# Fitting a helical minibinder to a ferredoxin loop

A proline sits in a surface loop of a bacterial 2Fe-2S cluster assembly ferredoxin, offering a small nonpolar ring in a neighborhood rich in acidic side chains. That surface was the target for a 69-residue minibinder.

Target sequence: MPKVTFKSPLAEVSADVPTGTTLLDAAEACGAQVGHSCGGVCGCSTCHIWVRKGLDSLSEQTDAEADRLDMGFDVRPYSRLSCQTELGAEDILVEITEESLTAFMDENPVLRRSLEAEGKWPLKK

Starting binder: NNNMSEEIRKALIRKEIERLETIWYAVQREIERLAKDGSGAAKIRAAELIRIRRELYQELQKLYKELKQ

Here is the predicted structure of the unmutated complex.
Amino acid sequence: MPKVTFKSPLAEVSADVPTGTTLLDAAEACGAQVGHSCGGVCGCSTCHIWVRKGLDSLSEQTDAEADRLDMGFDVRPYSRLSCQTELGAEDILVEITEESLTAFMDENPVLRRSLEAEGKWPLKK
Amino acid sequence: NNNMSEEIRKALIRKEIERLETIWYAVQREIERLAKDGSGAAKIRAAELIRIRRELYQELQKLYKELKQ
Repeated sequence: MPKVTFKSPLAEVSADVPTGTTLLDAAEACGAQVGHSCGGVCGCSTCHIWVRKGLDSLSEQTDAEADRLDMGFDVRPYSRLSCQTELGAEDILVEITEESLTAFMDENPVLRRSLEAEGKWPLKK
Repeated sequence: NNNMSEEIRKALIRKEIERLETIWYAVQREIERLAKDGSGAAKIRAAELIRIRRELYQELQKLYKELKQ
């Protein structure tokens, strides 16, 4: 099974998942802090991630995904929406965008408040 | 031998990728600036830049694939 690694300033976690699994489902399987305010239905860009390794093995970007990424923050040539991106056969390295991490914290206010109390959130310059 | 010719090919592809990525980041920064402005003129200009970014996306994907060949 391909291995997906998710990196952020706060953590690095991994999952081994079957081909065809979405990157968002893989993130949920390993507890990666990827936002998904629309519930993973391609209605927003809060699941926006950067694929740093293995990009060309992933499912092709659809027009629906591209339309949502058009309005994303800090969109890069290797940007994908994790809810719309399915794994192929290669190991994947994902960097969680600040947009998605912020959305995750807004979606999880108890965790956000805990991290704020520890001085770990918001991220420092 | 074929190894040196291949390295020259890859170096030329990497140079073009770097050029297009430089343009990409400049375009992306301007899209974000225009989003903060929010005026009607800014929205029209942002839409033009988004079209340019989609063209850059297509060209970059071709070059990334060529680099792996």

Every complex described here was modeled, so both contacts and outcomes are predictions, not measurements.

Initially, the binder's first helix lay along the target loop from Phe73 to Pro77, while its second reached Pro77 and several acidic residues. Each trial changed the best design so far, called the baseline.

## 1. Position 68

Change: glycine in place of the binder's Lys68. Predicted effect on its hold on the target: far looser. The lysine, on the second helix, had formed a salt bridge with target Asp56, and the variant found no reliable placement. Lost charge pairing may have been responsible, as may glycine's tendency to loosen helices.

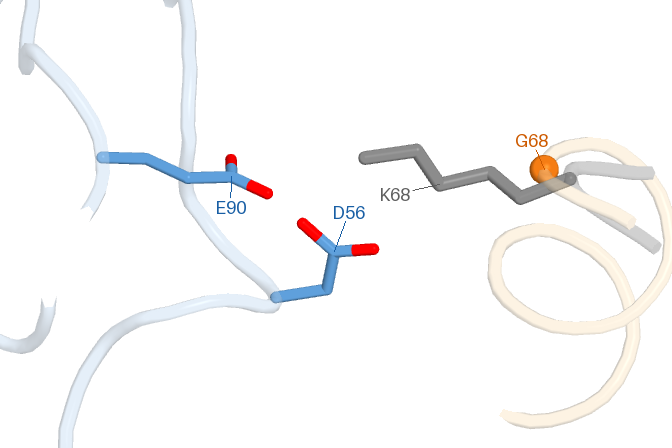
Glycine (orange) in place of Lys68 (gray), overlaid on the baseline pose near target Asp56 and Glu90 (blue). Only one of the repeated predictions is pictured each time, with dashes for its possible hydrogen bonds; only those that persist from model to model count as bonds in the text.

## 2. Positions 24, 50 and 64

Were aspartate adopted in place of Trp24, histidine in place of Ile50 and isoleucine in place of Tyr64, the predicted hold would be far weaker. Trp24 had covered target Val75, Arg76 and Pro77, Ile50 had met target Asp70, and Tyr64 had leaned on Pro77. No dependable complex emerged. Stripping aromatic rings from around the proline was a plausible cause, though no change was isolated.

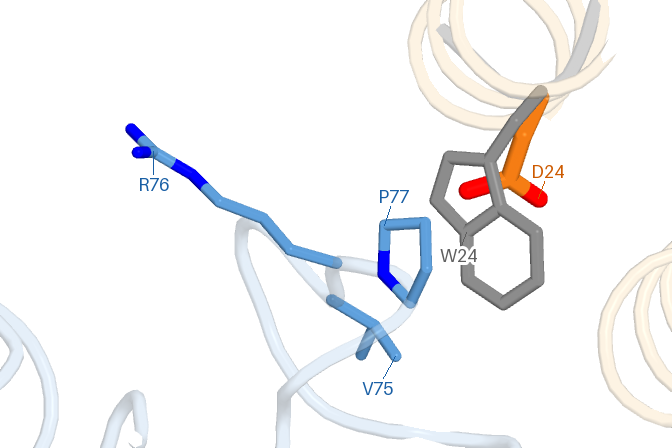
Aspartate in place of Trp24, overlaid on the baseline pose beside target Val75, Arg76 and Pro77.

## 3. Positions 57, 64 and 68

Consider glutamate in place of both Tyr57 and Lys68, with phenylalanine in place of Tyr64, which greatly worsened predicted binding. The tyrosines had rested against target Gln61 and Pro77, and the lysine had paired with target Asp56. The variant's placement was uncertain, perhaps because the acidic surface repelled the added glutamates.

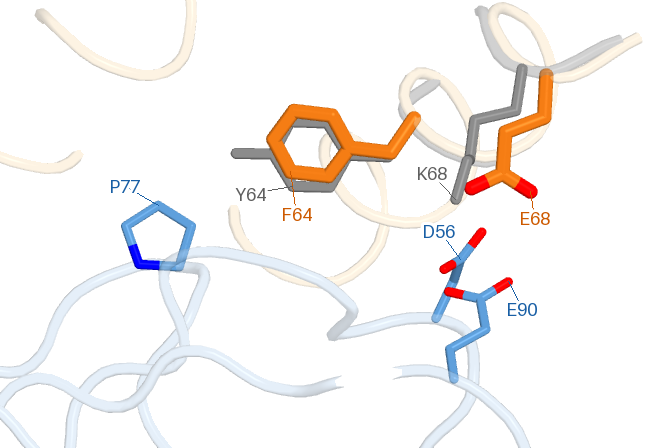
Glutamate in place of Lys68 and phenylalanine in place of Tyr64, overlaid on the baseline pose near target Asp56, Pro77 and Glu90.

## 4. Position 26

Change: proline in place of Ala26. Predicted hold: tighter, making this the baseline. Neither residue kept contact with the target, but the binder's Gln28 gained a hydrogen bond to the backbone of target Gly72. Proline usually disturbs helices and may have nudged the first one, though the contacts did not establish that.

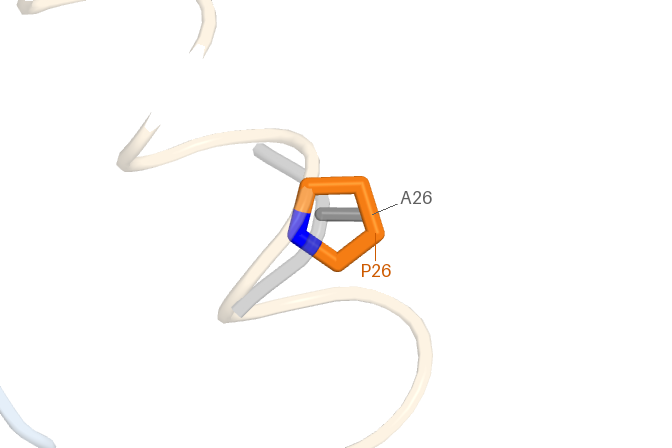
Proline in place of Ala26, with no target residue close enough to draw.

## 5. Position 57

With arginine in place of Tyr57, the target was predicted to be held more weakly. The tyrosine had sat against target Gln61, whereas arginine only grazed that residue, Leu69 and Pro77. The new bond to Gly72 vanished, and the binder's Arg53 lost its hydrogen bond to Leu69's backbone and its packing against target Asp70, suggesting a wider loosening.

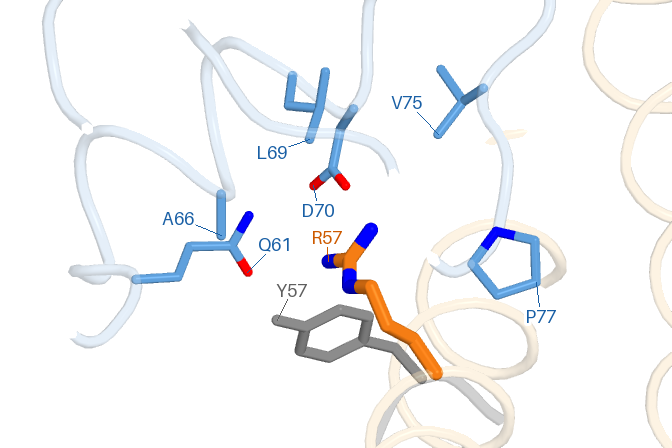
Arginine in place of Tyr57, near target Gln61, Leu69, Asp70 and Pro77.

## 6. Position 61

Consider arginine in place of the binder's Gln61, which left predicted binding about the same. A hydrogen bond to the backbone of target Pro77 gave way to contact with target Leu55 and a salt bridge with Asp56. The trade was apparently even, and glutamine stayed.

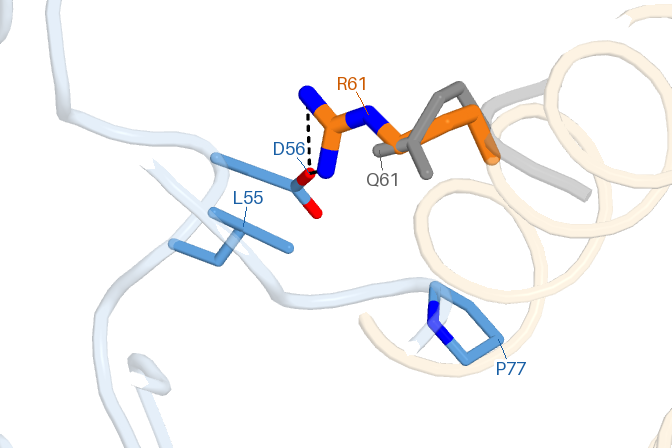
Arginine in place of binder Gln61, near target Leu55, Asp56 and Pro77.

## 7. Positions 24, 54 and 68

Changes: phenylalanine in place of Trp24, proline in place of Arg54 and arginine in place of Lys68. Predicted hold: far looser. In the baseline, Trp24 covered the target loop, Arg54 formed salt bridges with target Asp67 and Asp70, and Lys68 paired with target Glu90. The variant had no trustworthy binding arrangement. Proline, removing a charge in mid-helix, was a likely but unproven cause.

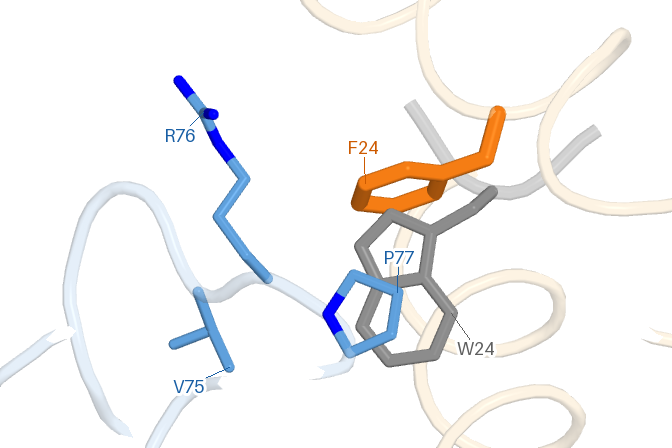
Phenylalanine in place of Trp24, beside target Val75, Arg76 and Pro77.

## 8. Position 32

Were glutamine adopted in place of Glu32, the expected hold would be weaker. Both residues touched target Phe73 and hydrogen-bonded to the backbone of Asp74, so local contacts did not explain the drop. Elsewhere, the binder's Gln28 and Arg53 lost their bonds to the backbone of target Gly72 and Leu69, respectively.

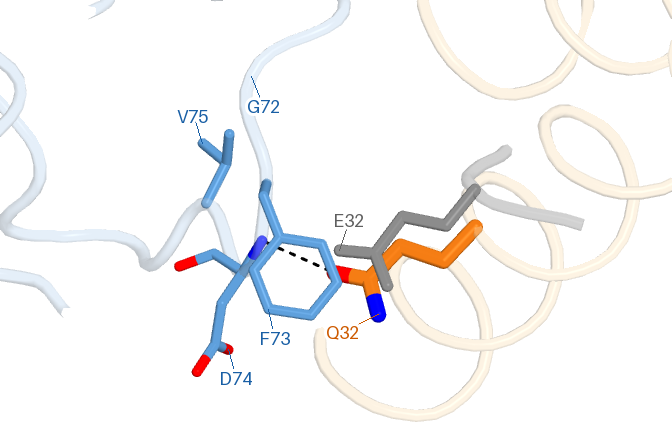
Glutamine in place of Glu32, beside the target loop from Gly72 to Val75.

## 9. Position 32

Consider arginine in place of Glu32, which sharply worsened predicted binding. Glutamate had fitted against target Phe73 and Asp74, but the variant could not be placed with confidence. Although a positive charge might seem suited to Asp74, arginine was perhaps too long for this spot.

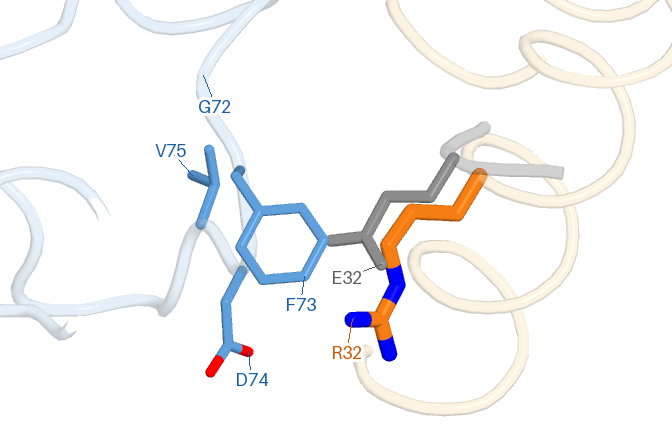
Arginine in place of Glu32, near target Gly72, Phe73, Asp74 and Val75.

## 10. Positions 24, 28 and 57

Changes: phenylalanine in place of Trp24, glutamate in place of Gln28 and arginine in place of Tyr57. Predicted hold: tighter, and all three joined Pro26 in the baseline.

Phe24 still covered target Val75 through Pro77, though without tryptophan's hydrogen bond. Glu28 exchanged the Gly72 bond for bonds to the backbone of target Asp74 and Val75, plausibly because a carboxylate readily accepts hydrogen bonds from backbone amides. Arg57 hydrogen-bonded to target Gln61 and lay against Leu69 and Pro77. The binder's Tyr25 also reached Pro77, while its Arg53 lost contacts, including a salt bridge with target Asp70.

Arg57 alone had been unfavorable, so its fit seemed to depend on its companions. No single change could take the credit.

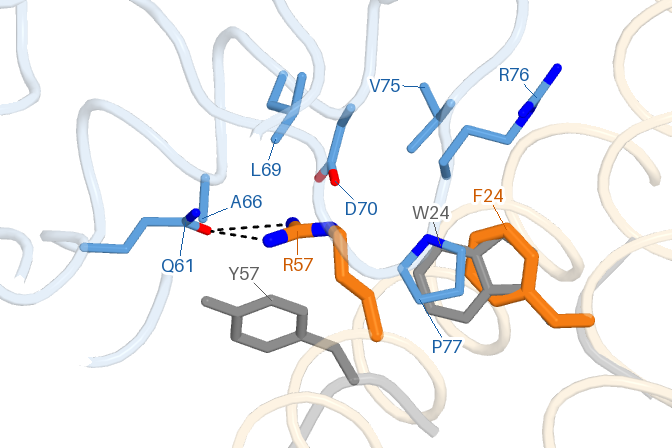
Arginine in place of Tyr57 and phenylalanine in place of Trp24, near target Gln61, Leu69, Val75, Arg76 and Pro77.

## 11. Position 50

With tyrosine in place of Ile50, the target was predicted to be held far more weakly. Tyrosine kept the contact with target Asp70 and added Met71, but the binder's Glu32 came away from target Phe73. The bulkier ring may have shifted the binder, though the contacts hardly explained so large a drop.

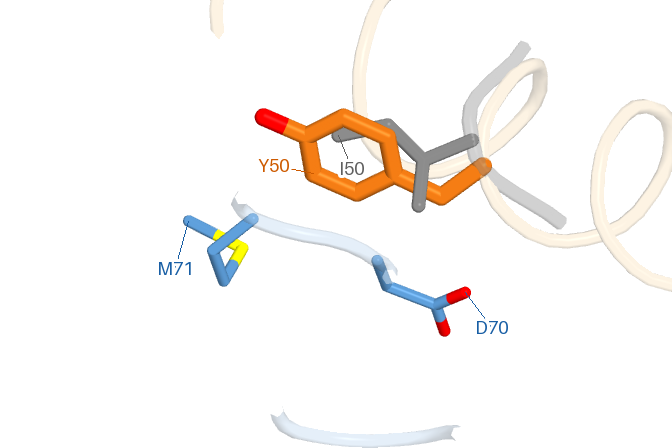
Tyrosine in place of Ile50, beside target Asp70 and Met71.

## 12. Position 32

Consider again glutamine in place of Glu32, which this time improved predicted binding and entered the baseline. Since trial 10, the binder's Glu28 and Glu32 had both sat near the negative charge of target Asp74. Glutamine kept the Phe73 contact and hydrogen-bonded to Asp74 without repelling it. That crowding of charges was absent in trial 8, which may explain the reversal.

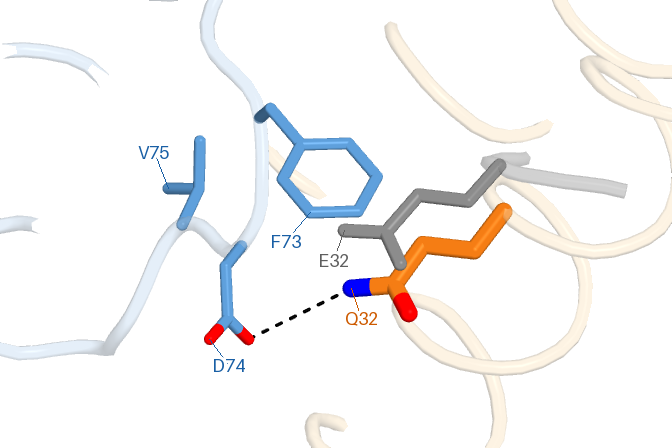
Glutamine in place of Glu32, beside target Phe73, Asp74 and Val75.

## 13. Position 40

Change: serine in place of Gly40. Predicted hold: about the same, so the baseline stood. Neither residue made lasting contact with the target from this part of the second helix.

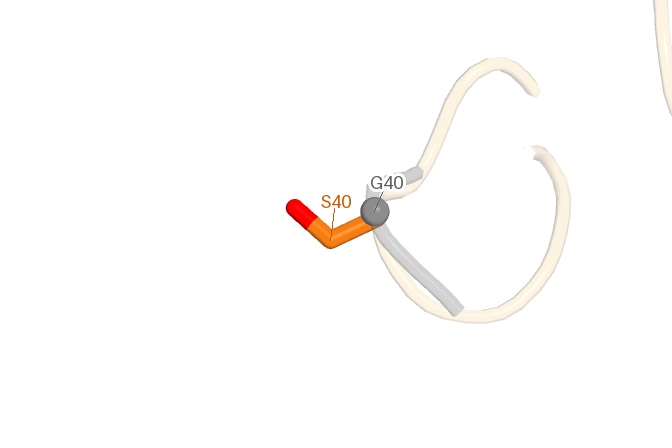
Serine in place of Gly40, with no target residue in drawing range.

## 14. Positions 25, 28 and 64

Were leucine adopted in place of Tyr25, tyrosine in place of Glu28 and lysine in place of Tyr64, the computed hold would be far weaker. Tyr25 had covered target Arg76 and Pro77, Glu28 had bonded to the loop's backbone, and Tyr64 had touched target Leu55 and Pro77. No convincing complex formed, possibly because aromatic packing and hydrogen bonding were disrupted together.

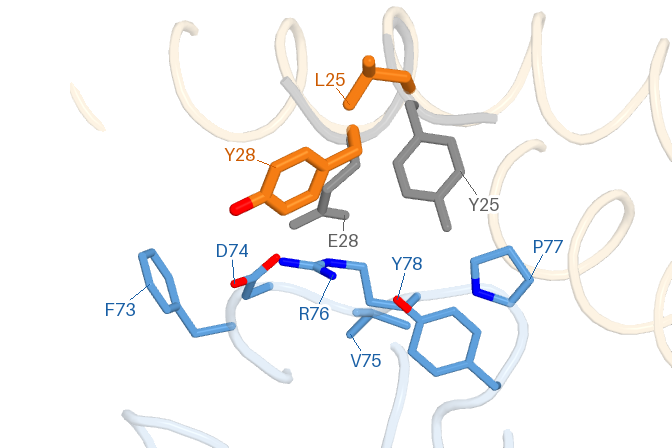
Tyrosine in place of Glu28 and leucine in place of Tyr25, along the target loop from Phe73 to Tyr78.

## 15. Position 54

Consider valine in place of Arg54, which greatly worsened predicted binding. Arginine had lain against target Ala66 and paired with Asp67 and Asp70, and without it the binder's position was unresolved. Short, uncharged valine could form no salt bridges, suggesting, as trial 7 had, that this acidic helix favored a long, positive partner.

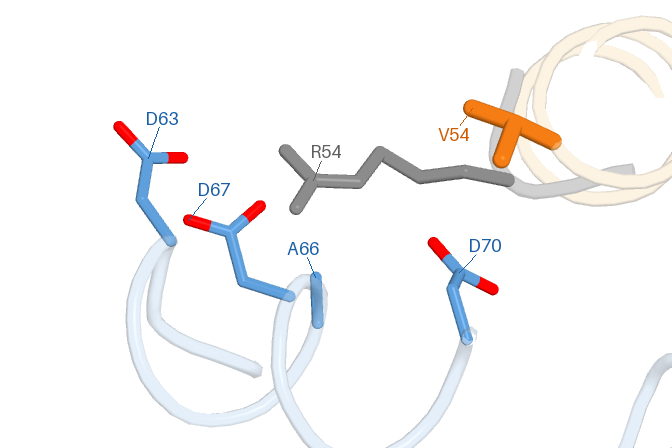
Valine in place of Arg54, near target Asp63, Ala66, Asp67 and Asp70.

## 16. Positions 37, 40 and 62

Changes: serine in place of both Asp37 and Gly40, and arginine in place of Lys62. Predicted hold: neither clearly tighter nor looser. None of these positions steadily engaged the target before or after, and the changes were not kept.

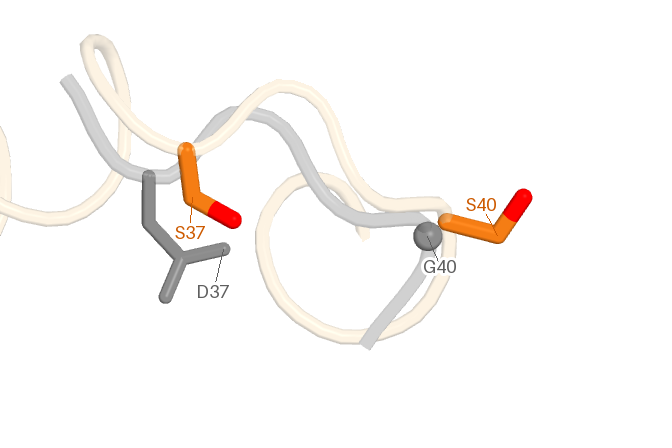
Serines in place of Asp37 and Gly40, with no target residue near enough to show.

## What this target wants from a binder

The best design came from trial 12 and carried Phe24, Pro26, Glu28, Gln32 and Arg57. It was predicted to bind far better than the start, with a confidently modeled interface.

Final binder: NNNMSEEIRKALIRKEIERLETIFYPVEREIQRLAKDGSGAAKIRAAELIRIRRELRQELQKLYKELKQ

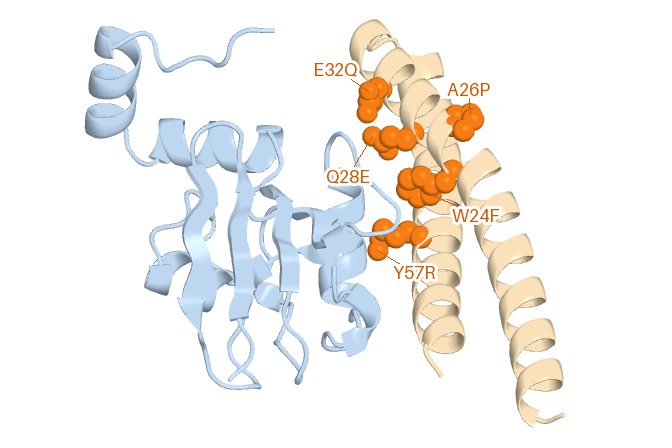
The final complex, with the target pale blue, the binder pale orange and side chains that differ from the start as orange spheres.

The predictions favored surrounding target Pro77 with aromatic side chains at binder positions 24, 25 and 64, supported by Leu60 and Arg57, although the aromatics were only ever changed in groups. Along the same loop, they favored a glutamate at 28 to bond with the backbone and, once that was present, a neutral glutamine at 32 beside target Asp74. The binder's Pro26 seemed to help indirectly.

On the second helix, they favored long, positive side chains: Arg54 facing target Asp67 and Asp70, and Lys68 facing target Asp56 and Glu90. They argued against removing those charges, stripping the aromatic cover, crowding Asp74 with acids, or introducing a bulky arginine at 32 or tyrosine at 50.